How does a binder get a grip on a surface made mostly of loops? The site considered here, on a RING-type domain-containing protein from Rotaria, mixes exposed backbone, small side chains, amides and acids with a few hydrophobic residues on a helix. A partner has to cover the greasy parts while compensating the polar groups for the water it displaces. Our binder is a nanobody, numbered sequentially along its chain rather than by an antibody scheme. All the structures and all the effects on binding described here are computed estimates, not measurements.

The target sequence: MDLSNPTVRSYYIEFLRCAACSQNFEYENPLYHPITLPKCGHTMCKQCINIMGGQKECPQDQVSFENTPIDQLPTNYPLLMMIYRSSEVNI

The starting nanobody: QVQLQESGGGLVEAGGSLRLSCLGSGLFSSIRLVGWFRQAPGKEREFVASIFTATGYTNYADSVKGRFTISRDNAKNTVYLQMSSLKPEDTAVYYCAGFLRGEGYVWGQGTQVTVSS

The predicted pose of the binder on its target:
């Protein structure tokens, strides 16, 4: 992956952002960890799930996750580790 | 700092329509979720609708789906709530709130909506 290429860097940066608020996931605060939504696999930060109101649906495809308690929604650990390693790359 | 100001409330007959506005000032671009809440006398404040301002994704309480529409105009730092087919049970003070990471909700002062039969 060539992060010096602006097109490639744009795809990488979008992967690091919440599907609902478009803000970056953050390693240090668990409320901003990437959460994998069941069935569709899109990712939201935990805080956006807490505050979104209304029915719990994926913002990108509207697949419901209403019946899954938030503490049972899986953290996307591969993405979280990528975020951690990105923040440790000091270039 | 972010300040929110609601407008557009008033008295309306059942079946009528109103449009509420929420004008943001200050660091409003940092607000990525704006919601409308309402509180009737003697009741707890309840969620009405929300919009994620960057993506445009909207959510609605079941009680207002199909009757209310939340929308945004990011160039004007404004979020709207278009209310249609109003019922007496929609009578409440309506509050605009924005969510800011690290701060939580920032609230406006509220605007009264009264629906007469």
């Amino acid at each position: 992956m060539d992060l010096s290429n602006p097109t490639v860097r744009s795809y990488y940066i979008e992967f690091l952002r919440c599907a609902a608020c478009s803000q970056n996931f953050e390693y240090e605060n668990p409320l901003y960890h990437p959460i994998t939504l069941p069935k569709c696999g899109h990712t939201m930060c935990k805080q956006c799930i807490n505050i979104m109101g209304g029915q719990k649906e994926c913002p990108q495809d509207q697949v419901s996750f209403e019946n899954t308690p938030i503490d049972q929604l899986p953290t996307n650990y591969p993405l979280l580790m990528m975020i951690y390693r990105s923040s440790e790359v000091n270039i | 700092q972010v300040q929110l100001q609601e407008s557009g409330g008033g008295l309306v007959e059942a079946g009528g329509s109103l449009r509420l506005s929420c004008l943001g000032s200050g660091l409003f671009s940092s607000i990525r979720l704006v919601g409308w809440f309402r509180q009737a006398p003697g009741k707890e404040r309840e969620f009405v609708a929300s919009i994620f301002t960057a993506t445009g994704y909207t959510n609605y309480a079941d009680s207002v789906k199909g009757r209310f529409t939340i929308s945004r105009d990011n160039a004007k730092n404004t979020v709207y709530l278009q209310m249609s087919s109003l019922k007496p049970e929609d009578t409440a003070v309506y509050y605009c709130a924005g969510f800011l990471r690290g701060e939580g909700y920032v609230w406006g002062q509220g605007t009264q909506v009264t629906v007469s039969s």

In the starting model, the binder's CDR1 lies against target C21, Q23 and I51. CDR2 spans the surface from target A20 to P59, framework residue F47 rests on target G53 and G54, and CDR3 reaches both the helix and the loop carrying target Q23, E26 and Y32. Each variant makes one change to the template, meaning the best design so far. Every change named is in the binder.

We begin with F99L in CDR3, and relative to the template, predicted binding deteriorates sharply. The phenylalanine lies against Q47 and I51 on the target's helix, whereas with leucine the complex cannot be modelled with confidence. Leucine is still hydrophobic, so the broad, flat shape of the ring may be what is missing.

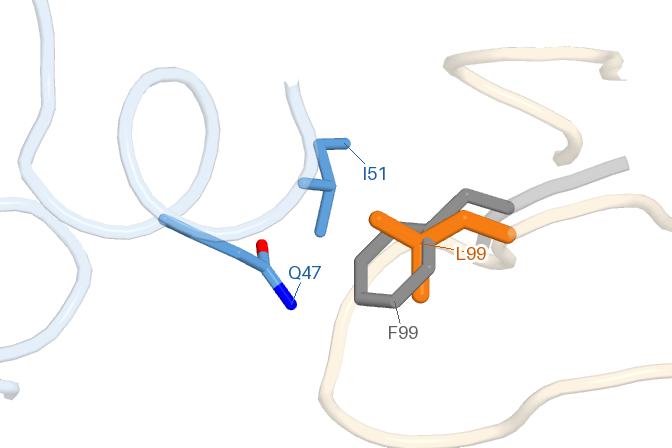
F99L beside target Q47 and I51, with the old side chain in gray, the new one in orange and target residues in blue. Throughout, dashed lines are the polar contacts of just the one model drawn; only those that persist from model to model count as bonds in the text.

F52T, in CDR2, is flagged for a large predicted loss of affinity. Binder F52 covers a largely nonpolar patch made of target A20, C21, C48 and M52. The threonine variant has no reliable placement, plausibly because a short, partly polar side chain cannot cover that patch.

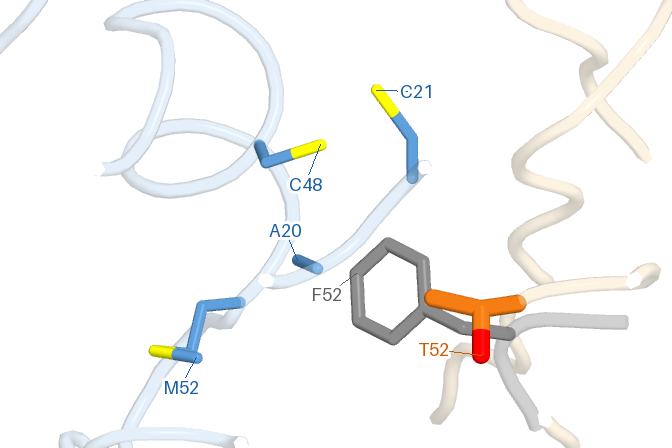
F52T with target A20, C21, C48 and M52.

Predicted affinity after R101Y, in CDR3, is reduced. The arginine lies along target Q23 and Y32, hydrogen-bonds to Q23 and the backbone of N24, and forms a salt bridge with E26. Tyrosine still touches Q23 and bonds to Y32 through its own backbone, but loses the arginine's polar links. Binder R32 also shifts toward target Y32, and binder S50 loses its bond to the backbone of target M52. A neutral ring seems a poor substitute for a charged hydrogen-bond donor here.

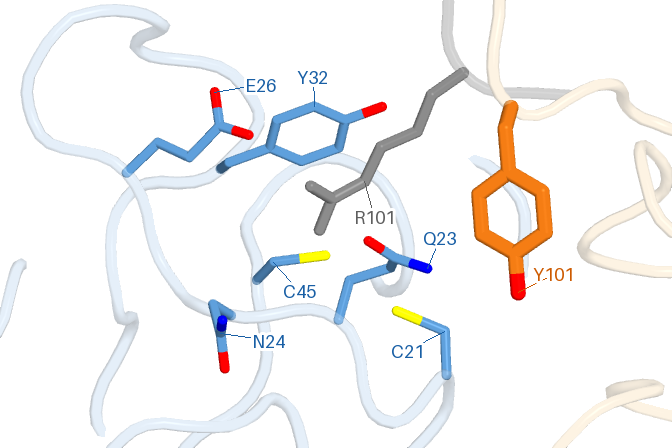
R101Y with nearby target residues, including Q23, N24, E26 and Y32.

One would expect the F52V variant to bind far more weakly than the template. The ring's contacts with target A20, C21, C48 and M52 again give way to an uncertain pose. Valine has roughly threonine's shape without the hydroxyl, which suggests that polarity alone does not account for the threonine result. Both are probably too small.

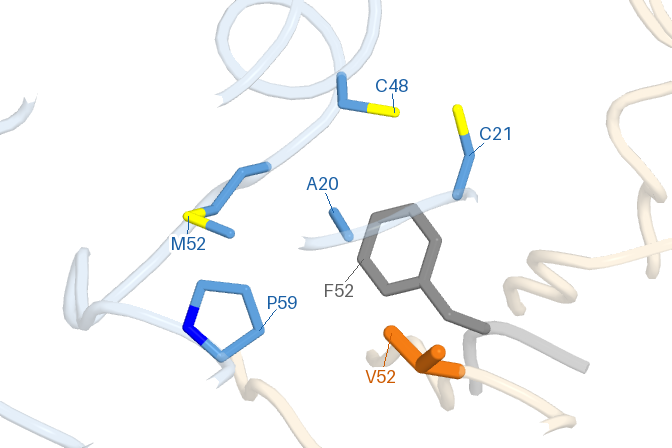
F52V with target A20, C21, C48, M52 and P59.

R32K, in CDR1, produces looser predicted binding. Binder R32 touches target Q23 and donates a hydrogen bond to the backbone of C21. Lysine lies against both residues but makes no such bond, so it may be holding a charge near the surface with nothing to compensate for the water it sheds.

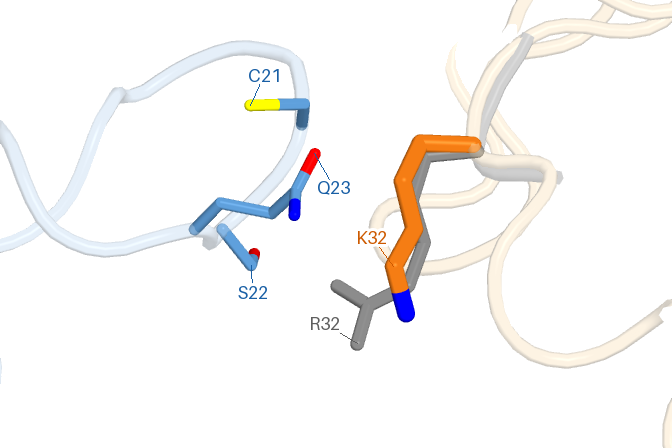
R32K beside target C21, S22 and Q23.

For this binder, F99I is predicted to hinder binding severely. The phenylalanine's contact with target Q47 and I51 is replaced by no dependable arrangement at all. As with leucine, a branched aliphatic side chain appears unable to stand in for the ring.

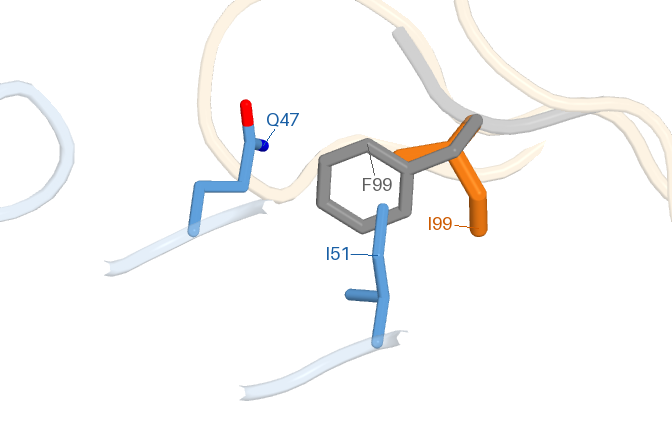
F99I beside target Q47 and I51.

With G102N, in CDR3, modelled binding stays about the same. The glycine only grazes target Y32, and the asparagine only grazes N29. Elsewhere, binder F52 and T55 pick up contacts with target I51 and C21, while binder R32, Y57 and R101 each give something up. This position seems peripheral enough to tolerate a side chain without profiting from it, and the template keeps its glycine.

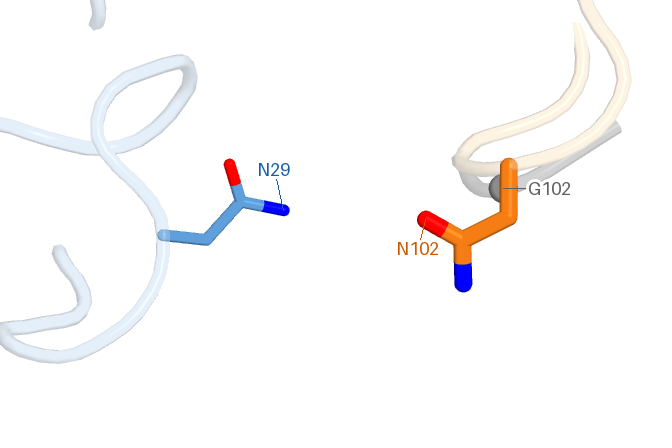
G102N near target N29.

F99T is flagged for a steep fall in predicted affinity. No trustworthy pose emerges, so there are no new contacts to compare with those of phenylalanine at target Q47 and I51. Threonine is smaller and more polar than leucine or isoleucine, and presumably offers the helix even less cover.

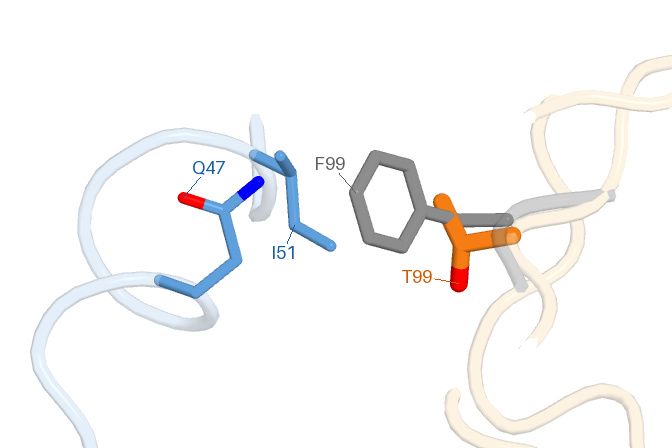
F99T near target Q47 and I51, with the variant laid onto the earlier design's pose.

Predicted affinity after F99Y is improved. Tyrosine preserves the ring's contact with target Q47 and I51, and its hydroxyl adds a hydrogen bond to target Y32, although binder R101 loses its bond to Q23. The likely advantage is that the same flat ring now carries a polar tip within reach of polar neighbours. F99Y is carried forward in the new template.

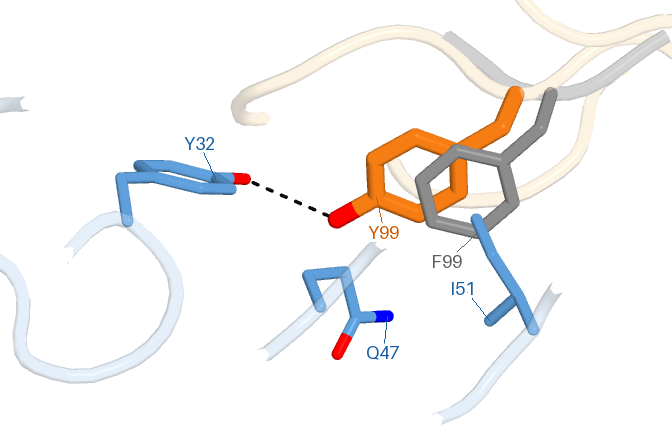
F99Y with target Y32, Q47 and I51.

Tried again on this template, R101Y would be expected to bind much more weakly. This time the tyrosine touches target E26 and Y32 and hydrogen-bonds to E26. However, the salt bridge and the bond to the N24 backbone are gone, and binder R32 lets go of the target's C21 backbone. A neutral hydrogen bond to the glutamate apparently does not replace what arginine provides.

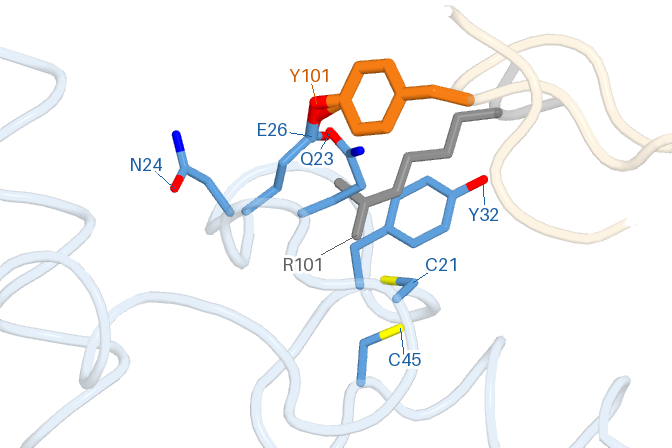
R101Y on the F99Y template, with target residues including Q23, N24, E26 and Y32.

Y99W produces far looser predicted binding. Tryptophan still lies against target Q47 and I51, but the hydrogen bond to Y32 disappears. Other contacts shift too: binder R32 and R101 lose their bonds to the backbone of target C21 and N24, while binder K65 gains one to target Q55. Since phenylalanine manages without a hydroxyl, the larger ring system may be nudging its neighbours out of position.

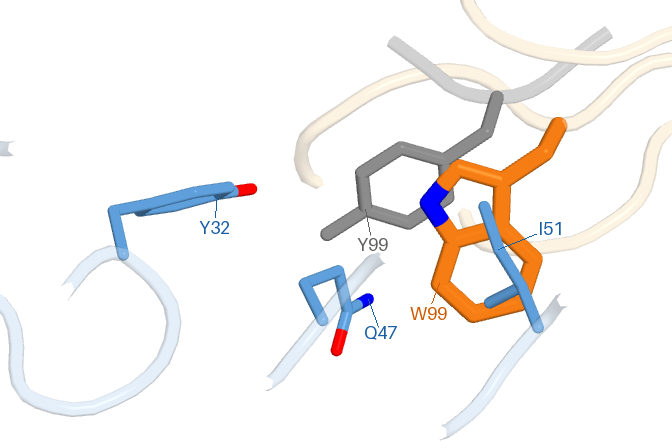
Y99W with target Y32, Q47 and I51.

In CDR2, Y57R is predicted to hinder binding greatly. Binder Y57 rests on target P59 and hydrogen-bonds to target E57. An arginine near a glutamate looks attractive on paper, yet the model finds no convincing way to dock this variant. Aromatic rings stack well against proline, and that fit may matter more than a possible charge pair.

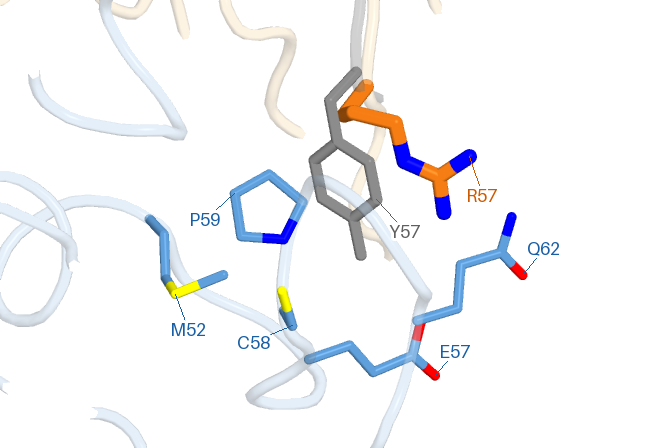
Y57R with nearby target residues, including E57, P59 and Q62.

With N59L, also in CDR2, predicted binding deteriorates steeply. Binder N59 sits against target G53 and hydrogen-bonds to the backbone of Q55. Leucine touches target M52 and Q55 instead, but its side chain cannot form hydrogen bonds. This glycine-containing loop exposes its backbone, which probably suits a small amide better than a hydrocarbon.

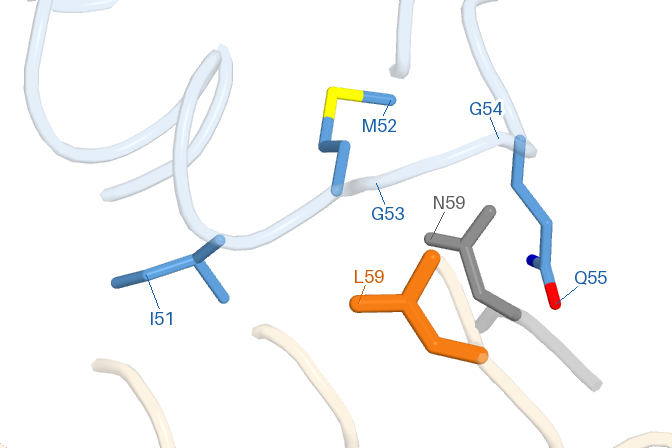
N59L beside the target stretch from I51 to Q55.

R32I is flagged for a predicted gain in affinity. Isoleucine keeps the contacts with target C21 and Q23 while giving up the arginine's bond to the C21 backbone, and binder N59 gains a contact with target M52. Lysine lacks that same bond and fares worse, so the bond alone cannot explain both results. A compact, uncharged side chain may simply cover this spot at less cost than a long, flexible, charged one. R32I joins F99Y in the template.

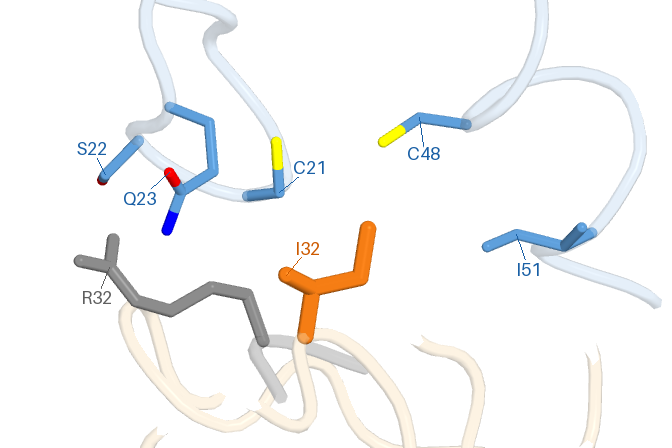
R32I with nearby target residues, including C21, Q23 and I51.

Predicted affinity after Y57K is reduced. In this template, the tyrosine rests on target P59 without a bond to E57. Lysine keeps the contact and adds a hydrogen bond to the P59 backbone, and binder I32 and G102 gain contacts as well. But binder N59 loses its bond to the backbone of target Q55, and Y99 loses the bond it now makes to target Q47. The contacts give no clear verdict, though both basic replacements point toward a preference for the ring.

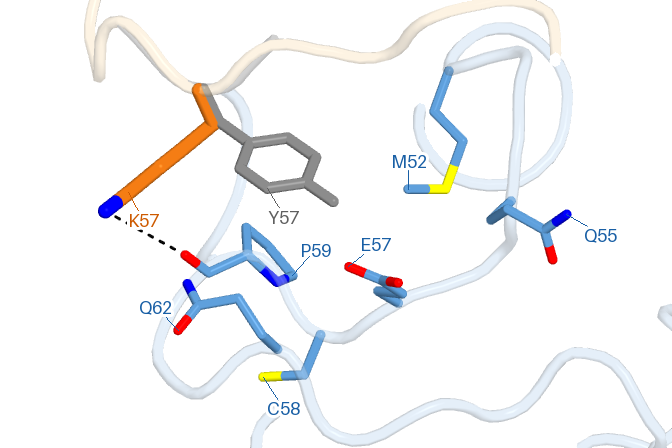
Y57K with nearby target residues, including Q55, E57 and P59.

One would expect the F52L variant to bind much less tightly than the template. Leucine touches target A20 and P59 but leaves C21, C48 and M52. Despite some new contacts nearby, binder S50 and T55 lose their bonds to the backbone of target M52 and A20. The phenyl ring seems both to fill its patch and to hold the rest of CDR2 in register.

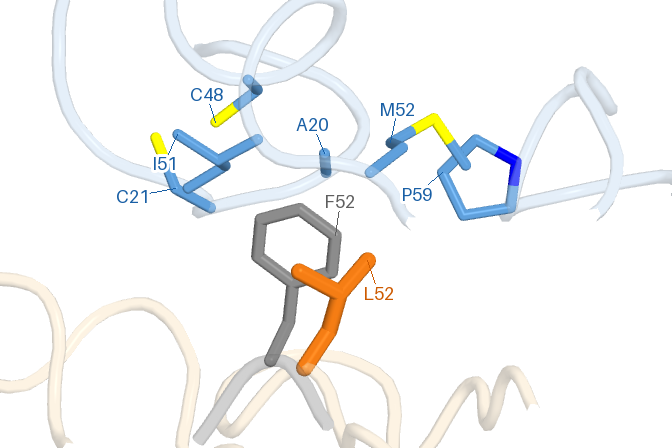
F52L with nearby target residues, including A20, C21, C48, M52 and P59.

R101L produces much looser predicted binding. Leucine retains the contacts with target Q23 and Y32, but not the E26 salt bridge or the bond to the N24 backbone. Binder G102 also loses its backbone bond to target Y32. Together with the tyrosine variants, this suggests that arginine's charged tip matters more than surface coverage alone.

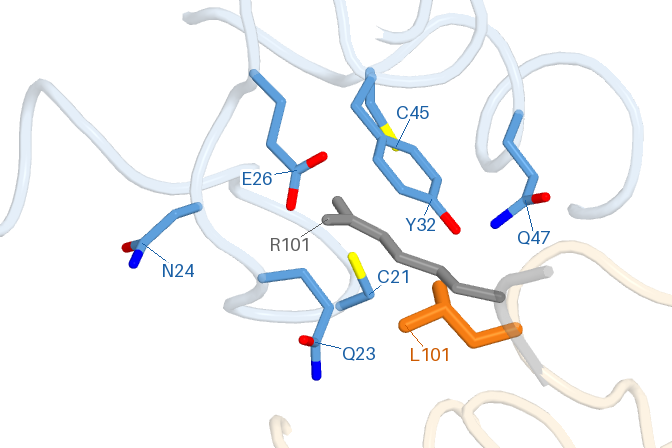
R101L with nearby target residues, including Q23, N24, E26 and Y32.

For this binder, F52G is predicted to hinder binding badly. Removing the side chain abandons target A20, C21, C48 and M52, and the nanobody adopts a different pose in which the glycine merely brushes I51. This fits the idea that the ring anchors the original orientation.

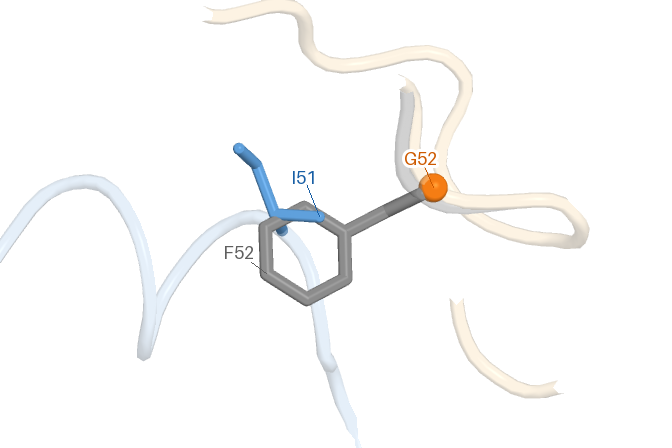
F52G near target I51, with the old binder laid onto the new pose.

The best design overall is R32I+F99Y. It is predicted to bind far better than the starting nanobody, although confidence in its modelled interface is only moderate.

Its sequence: QVQLQESGGGLVEAGGSLRLSCLGSGLFSSIILVGWFRQAPGKEREFVASIFTATGYTNYADSVKGRFTISRDNAKNTVYLQMSSLKPEDTAVYYCAGYLRGEGYVWGQGTQVTVSS

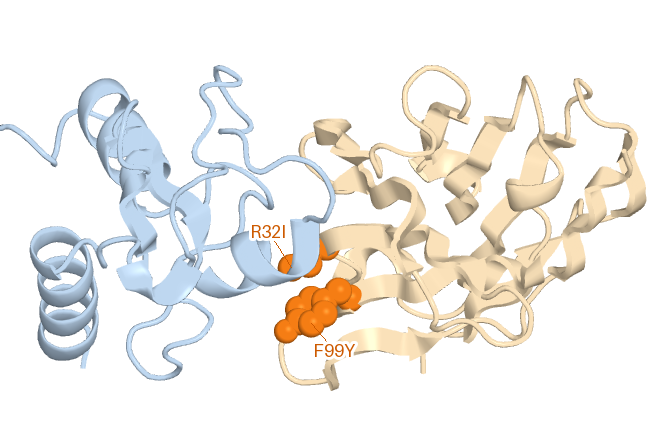
The final complex, with the target in pale blue, the binder in pale orange and the side chains that differ from the start as orange spheres.

So what does this target want from a binder? The predictions favor well-fitted aromatic rings at the core. Binder position 52 wants phenylalanine over target A20, C21, C48 and M52. Position 99 wants a six-membered ring against target Q47 and I51, preferably tyrosine, whose hydroxyl reaches target Y32 or Q47 depending on the model. Position 57 does best with tyrosine against target P59.

Around those rings, the predictions favor arginine at binder position 101 for target E26 and the N24 backbone, asparagine at 59 for the backbone of target G53 and Q55, and a compact, uncharged isoleucine at 32 against target C21 and Q23. Position 102 accepts glycine or asparagine about equally. Binder L33, F47, S50 and T55 also contact the target, but are never varied, so their preferences remain open.

The changes to avoid, by these same predictions, are smaller non-aromatic residues at binder position 52 or 99, tryptophan at 99, basic residues at 57, lysine at 32, and swaps that remove the polar tip at 59 or the charge at 101.